# A nanobody against a bacterial phospholipase/carboxylesterase/thioesterase domain protein

The target was a bacterial protein containing a phospholipase/carboxylesterase/thioesterase domain, and the sequence used may represent just one domain of it.

Target sequence: MTQLLETIEIETAPNPTAAVIWMHGLGADGNDFAPVVPELELRDLPAIRFIFPHAQMMPVTINNGYVMRAWYDVTYGDLEGESDKRADEKGVRASQAAIEMLIAQENQRGIKTRNIPGGHFKLPHPWPGQTPPGGQDNRYC

The site combined a helical stretch (Asp32, Phe33, Val36, Glu39), a loop from Leu40 to Pro46, and hydrophobic strand residues (Ala18, Val20, Trp22, Ile48, Phe50). Gly25, Pro117 and a loop near the C-terminus lay alongside.

The binder was a 114-residue nanobody, numbered sequentially along its chain instead of by an antibody scheme.

Starting sequence: QVQLVESGGGLVQAEGSLRLSCLVSGDTSGVLEIGWYRQAPGKQREFVARIMIGFGPTYADSVRGRFTISKDNSKKTLYLQMGSLQPEDTAVYYCRLLSRRAYWGQGTQVTVSS

Every structure and effect described here came from computational prediction, and none was measured. Each candidate was built on, and compared with, the best design up to that point, called the template. Substitutions always refer to the nanobody.

## CDR1 and CDR3 beside the target's helix

The first candidate combined Asp27Gln, Val31Leu and Arg96Pro, and computed binding went down sharply. Asp27 and Val31 had only grazed the target's Gln130 and Trp127, whereas Arg96 had hydrogen-bonded to the backbone of target Glu39. Proline cannot donate that bond and also constrains its own backbone, making it a plausible culprit. However, the changes came together and the complex could not be modelled reliably. The starting design remained the template.

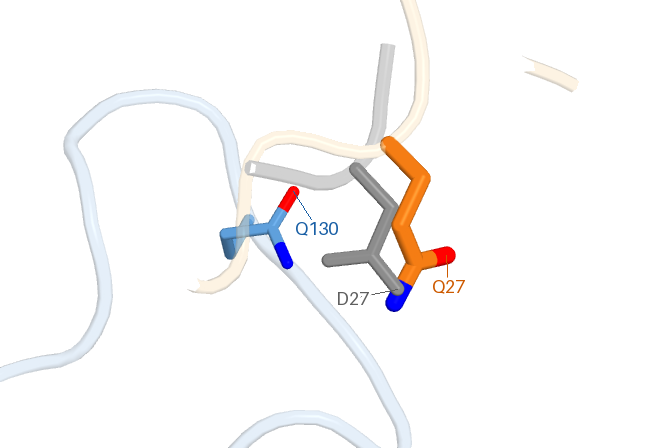
Asp27Gln near target Gln130, overlaid on the template's pose, with the old side chain gray, the new one orange and target residues blue. The close-ups each come from a single predicted structure, whose polar contacts are dashed; the text follows the consensus of the predictions, so the two can differ.

Leu98Val, in CDR3, was predicted to boost binding and became the template. Leucine had rested against the target's Val36, Glu39 and Leu40, while valine kept only Leu40. The shorter contact list did not explain the gain, although a compact hydrophobic side chain may have fitted more easily against the helix.

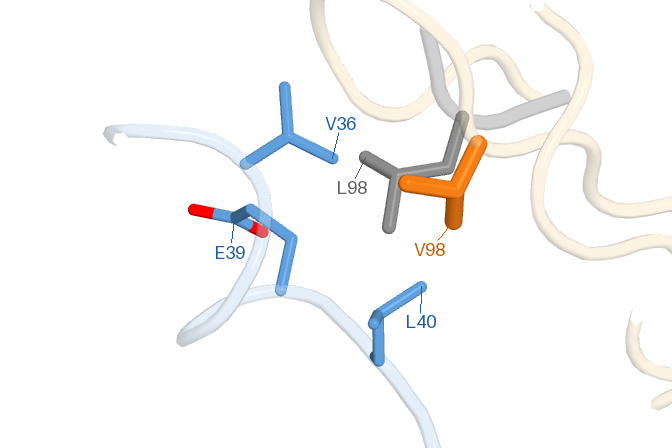
Leu98Val with target Val36, Glu39 and Leu40.

## CDR2 at the strands and CDR3 along the helix

Met52Val, Phe55Asn and Arg100Glu together brought a large predicted loss, with no dependable placement of the nanobody. Met52 had contacted target Phe50, and Phe55 had nestled among the target's Ala18, Val20, Leu45, Pro46, Ile48 and Pro117. Arg100 had formed a salt bridge with target Asp32 and leaned on Phe33. A small polar group in the hydrophobic patch and an acid facing an acid were both likely liabilities. The template was kept.

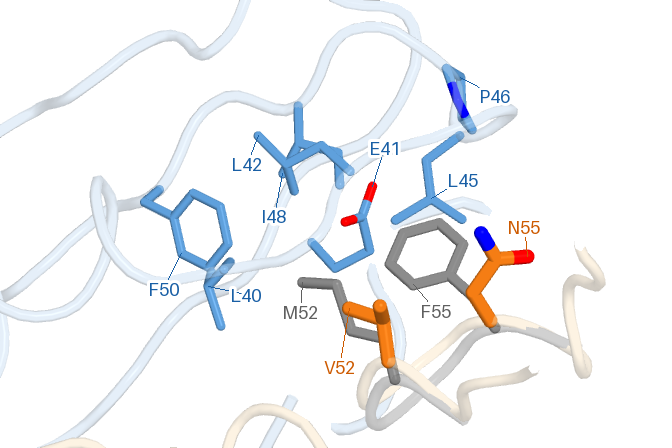
Phe55Asn and Met52Val, overlaid on the template's pose, with target residues including Leu45, Pro46, Ile48 and Phe50.

With Ala102Leu alone, the candidate ranked far lower and was dropped. Alanine had merely brushed target Glu39, yet with leucine the binding geometry became uncertain. That faint contact offered little explanation; the larger side chain may have crowded the helix or disturbed CDR3.

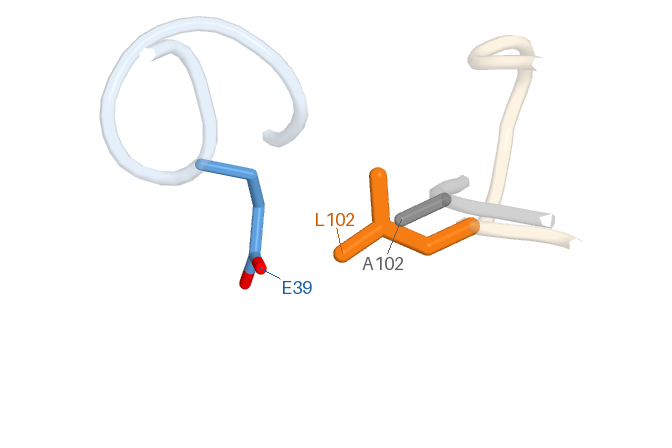
Ala102Leu beside target Glu39.

The next candidate, Met52Phe with Phe55Thr, was predicted to bind much more weakly and was also set aside. It placed a rigid ring where flexible methionine had met target Phe50, and a small, partly polar residue where phenylalanine had covered the hydrophobic patch. No convincing complex emerged. An aromatic ring at 52 apparently could not stand in for the one at 55, though either change might have done the damage.

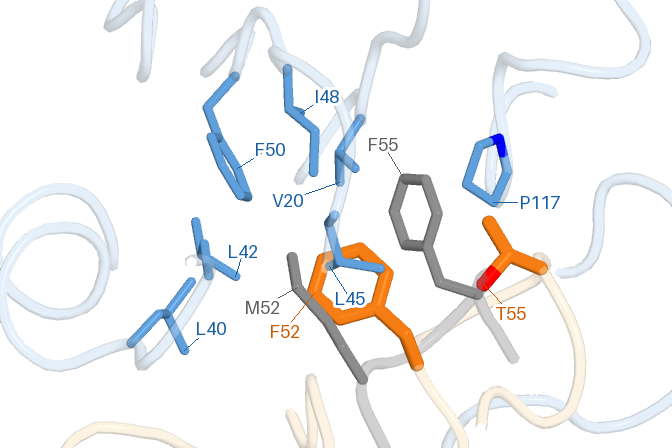
Met52Phe and Phe55Thr with target residues including Val20, Leu45, Ile48, Phe50 and Pro117.

## Around target Phe33 and Val36

Ser29Phe, Thr58Gly and Arg100Ile produced a predicted gain, and all were carried into the new template. Ser29 had lain at the fringe, near target His125 and Pro126, while Phe29 reached the target's Gly25, Phe33, Gly135 and Asn138. Gly58 gave up threonine's contacts with target Arg43 and Asp44. Ile100 kept the contact with Phe33 but lost the salt bridge to Asp32. The nanobody also settled into a different position, bringing Val98 against target Val36. Added hydrophobic burial may have outweighed the losses, but no single substitution could be credited.

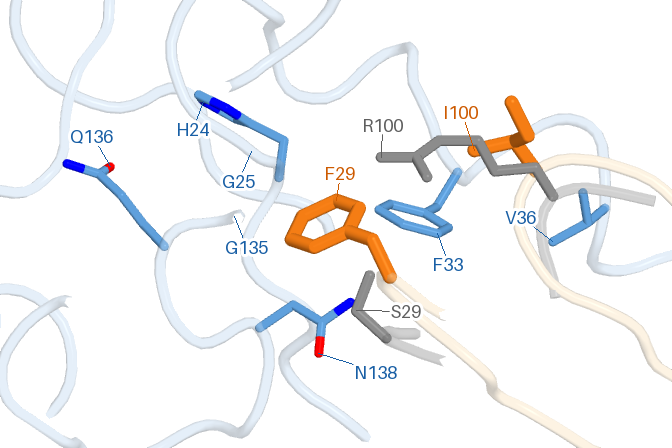
Ser29Phe and Arg100Ile with target residues including Gly25, Phe33, Val36, Gly135 and Asn138.

Computed binding went down with Val98Thr, so valine stayed. Threonine held on to target Leu40 but lost Val36. Elsewhere, the nanobody's Leu32 gained contact with Leu40 and its Tyr59 formed a backbone hydrogen bond to target Asp44, without making up the difference. Threonine resembles valine with a hydroxyl in place of a methyl, which suggested that this spot favored a nonpolar side chain as well as a compact one.

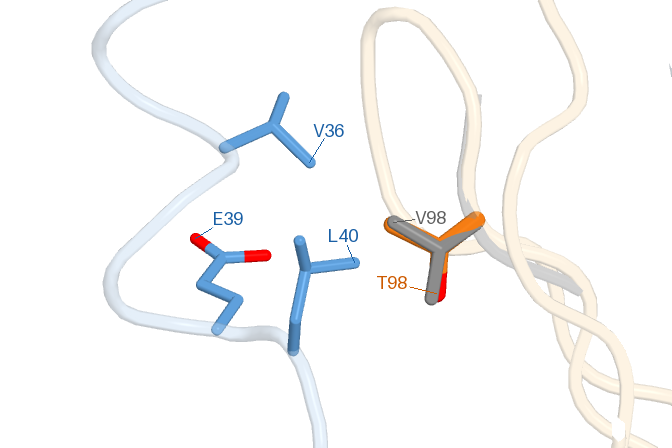
Val98Thr with target Val36, Glu39 and Leu40.

Ile100Leu was predicted to diminish binding and was not retained. Both isomers lay against target Phe33, and the nanobody's Leu32 again picked up target Leu40. The contacts therefore did not account for the loss, which may have reflected how the different branching fitted the ring or shaped the loop.

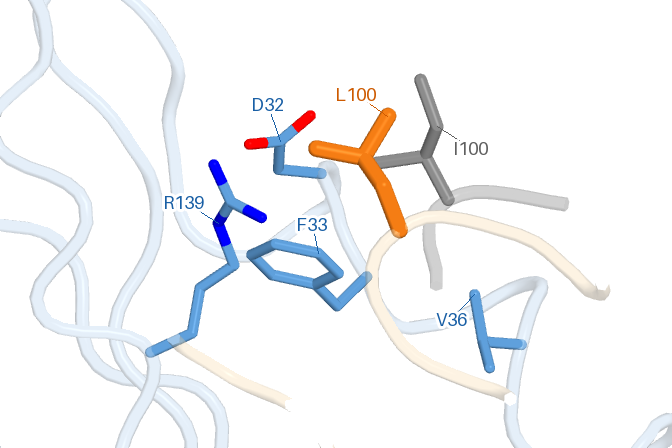
Ile100Leu with target Asp32, Phe33, Val36 and Arg139.

A candidate carrying Val31Arg, Ser99Gly and Ile100Met ranked far below the template, which stood. Val31 had been in marginal contact with target Trp22, and Ser99 with Phe33 and Val36, while Ile100 had rested on Phe33. The new complex was too uncertain to interpret. A charge near a hydrophobic surface or a more flexible CDR3 could each have contributed.

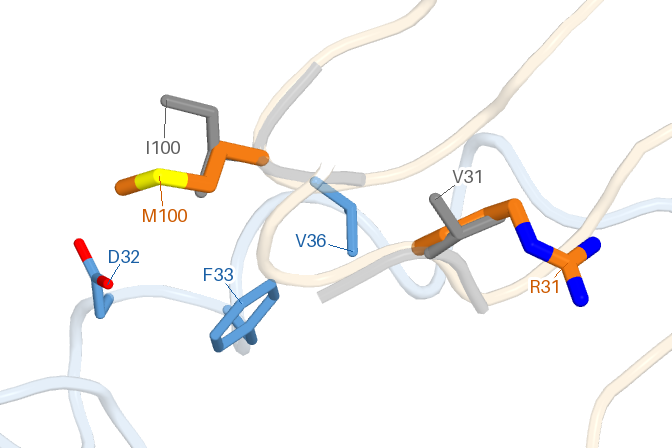
Ile100Met and Val31Arg, overlaid on the template's pose, with target Asp32, Phe33 and Val36.

Gly30Phe paired with Ile100Tyr led to a steep predicted loss and was discarded. Gly30 had skimmed the target's Trp22 and Phe33, and Ile100 had met the same Phe33. Aromatic rings often pair well, but here the nanobody found no well-defined position. There may have been too little room for both rings, or CDR1 may have needed glycine's backbone freedom.

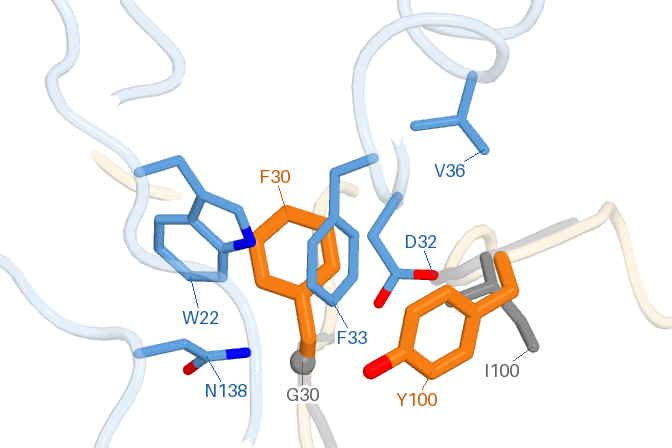
Ile100Tyr and Gly30Phe, overlaid on the template's pose, with target residues including Trp22, Phe33 and Val36.

## The strand surface and the target's Leu40–Pro46 loop

Leu32Arg, Phe55Leu and Tyr59Gln sent computed binding far down, leaving the template unchanged. The nanobody's Leu32 had contacted target Trp22, Phe55 had filled the hydrophobic patch, and Tyr59 had only just reached target Arg43 and Asp44. Without a trustworthy model of the complex, the likely causes were a charge in nonpolar surroundings and reduced coverage of the patch. Leucine at 55 was not tested alone.

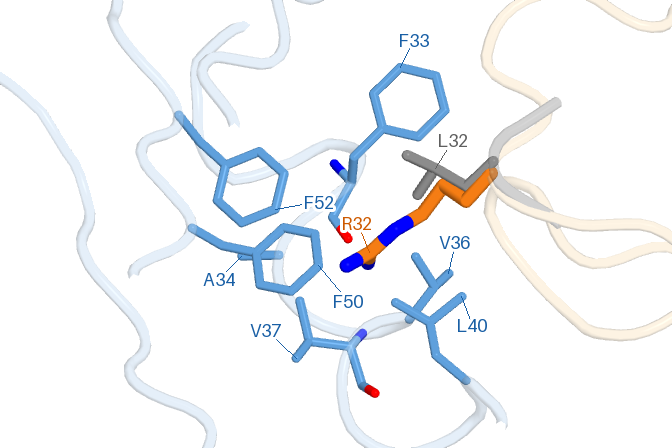
Leu32Arg, overlaid on the template's pose, with target residues including Phe33, Val36, Leu40 and Phe50.

The combination of Gly30Ser, Arg50Glu and Gly54Gln was likewise predicted to bind far more weakly and was rejected. Arg50 had hydrogen-bonded to the backbone of target Glu41 and Arg43 and lain along Leu45. Glutamate cannot donate those bonds and would bring negative charge to a loop already carrying Glu41 and Asp44. Gly30 had been in light contact with target Trp22 and Phe33, and Gly54 with Pro117, so replacing them may also have strained the CDRs. No reliable arrangement was found.

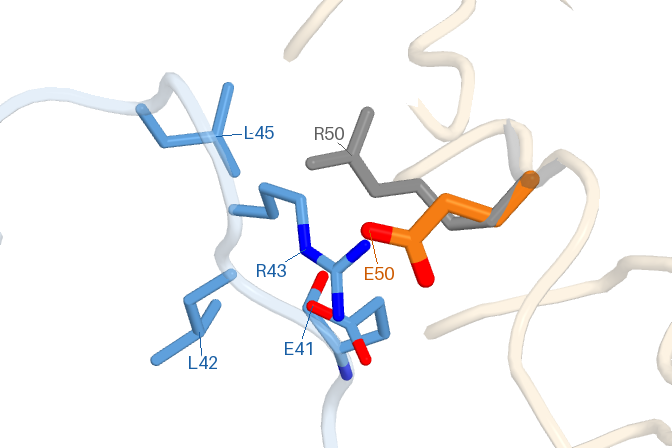
Arg50Glu, overlaid on the template's pose, with target Glu41, Leu42, Arg43 and Leu45.

## The CDR1 edge and the target's acidic residues

With Phe29Pro and Ile100Arg, computed binding went up, and this candidate became the template. Pro29 gave up phenylalanine's broad contacts and only brushed target Gly135 and Asp137. Arg100 kept the contact with Phe33 and restored the salt bridge to target Asp32. Arginine plausibly suited this spot because its aliphatic stem can lie against a ring while its charged tip reaches an acid. Proline may also have stiffened CDR1, and the two effects were not separated.

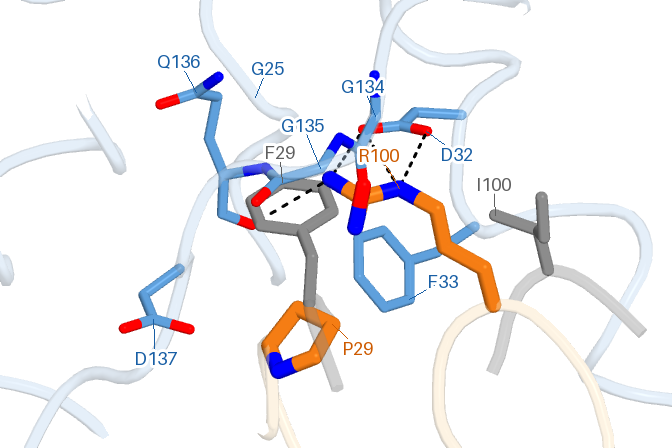
Phe29Pro and Ile100Arg with target residues including Asp32, Phe33, Gly135 and Asp137.

Asp27Asn left predicted binding essentially unchanged, and the template kept its aspartate. Neither side chain engaged the target consistently, although the nanobody's Arg50 gained contact with target Glu41. The charge at position 27 appeared to matter little.

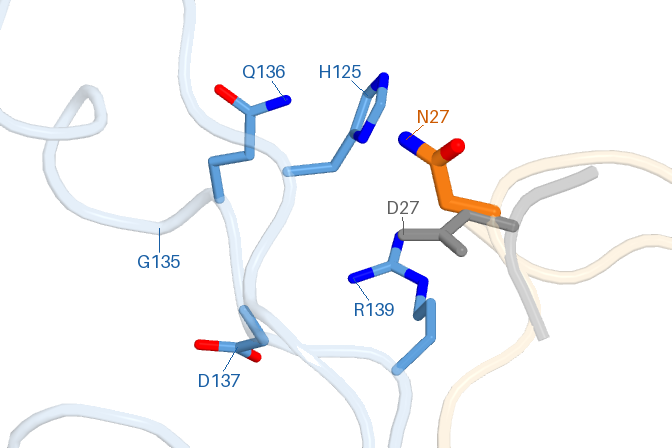
Asp27Asn with target residues including His125, Gly135, Asp137 and Arg139.

Asp27Glu, Glu33Ala and Arg96Met gave a large predicted loss and were not adopted. Position 27 stayed clear of the target. The nanobody's Glu33 had contacted target Leu40 and Glu41 and hydrogen-bonded to the Glu41 backbone, whereas alanine scarcely reached Leu40. Met96 lost both arginine's backbone hydrogen bond and its salt bridge with target Glu39.

The nanobody also moved. Its Phe47 lost target Arg43, and its Arg50 lost Leu45 and the bond to the Arg43 backbone, while gaining a salt bridge to Asp44. This suggested that Glu33, Arg96 or both had helped hold the target's loop in register.

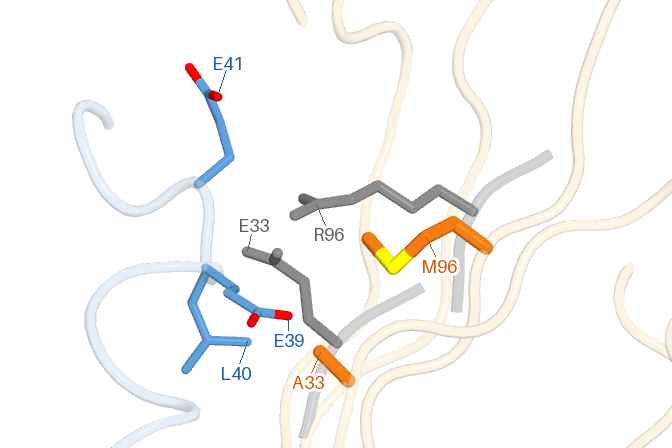
Glu33Ala and Arg96Met with target Glu39, Leu40 and Glu41.

## The resulting interface

The best design overall was the template obtained with Phe29Pro and Ile100Arg. It differed from the start by Ser29Pro, Thr58Gly and Leu98Val, ranked far higher, and had a confidently predicted interface.

Final sequence: QVQLVESGGGLVQAEGSLRLSCLVSGDTPGVLEIGWYRQAPGKQREFVARIMIGFGPGYADSVRGRFTISKDNSKKTLYLQMGSLQPEDTAVYYCRLVSRRAYWGQGTQVTVSS

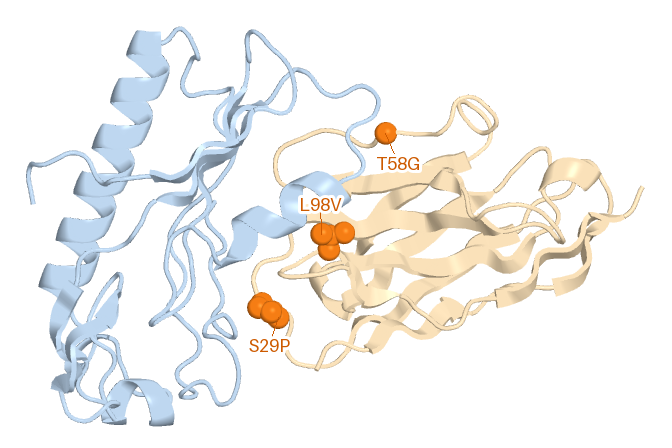
The whole final complex, with the target pale blue, the nanobody pale orange and side chains that differ from the start as orange spheres.

The predictions favored hydrophobic coverage of the target's strands. The nanobody's Phe55 occupied the broad patch, Met52 met Leu45, Ile48 and Phe50, and Leu32 and Ile53 met Trp22. Against the helix, they favored compact, nonpolar valine at 98 for target Val36 and Leu40, and arginine at 100 to span Phe33 and Asp32.

Along the target's loop, the favored design relied on polar side chains. The nanobody's Arg96, Glu33 and Arg50 hydrogen-bonded to the backbone at Glu39, Glu41 and Arg43, while Arg96 and Arg64 paired with the acids Glu39 and Asp44. Framework Phe47 rested against target Glu41 and Arg43.

Single substitutions argued against leucine at 102, threonine at 98, and leucine in place of isoleucine at 100. With less certainty, because the changes came in groups, the predictions also disfavored shrinking Phe55, replacing Gly30, putting charge at 31 or 32, placing acids at 50 or 100, and removing the hydrogen-bonding side chains at 33 and 96.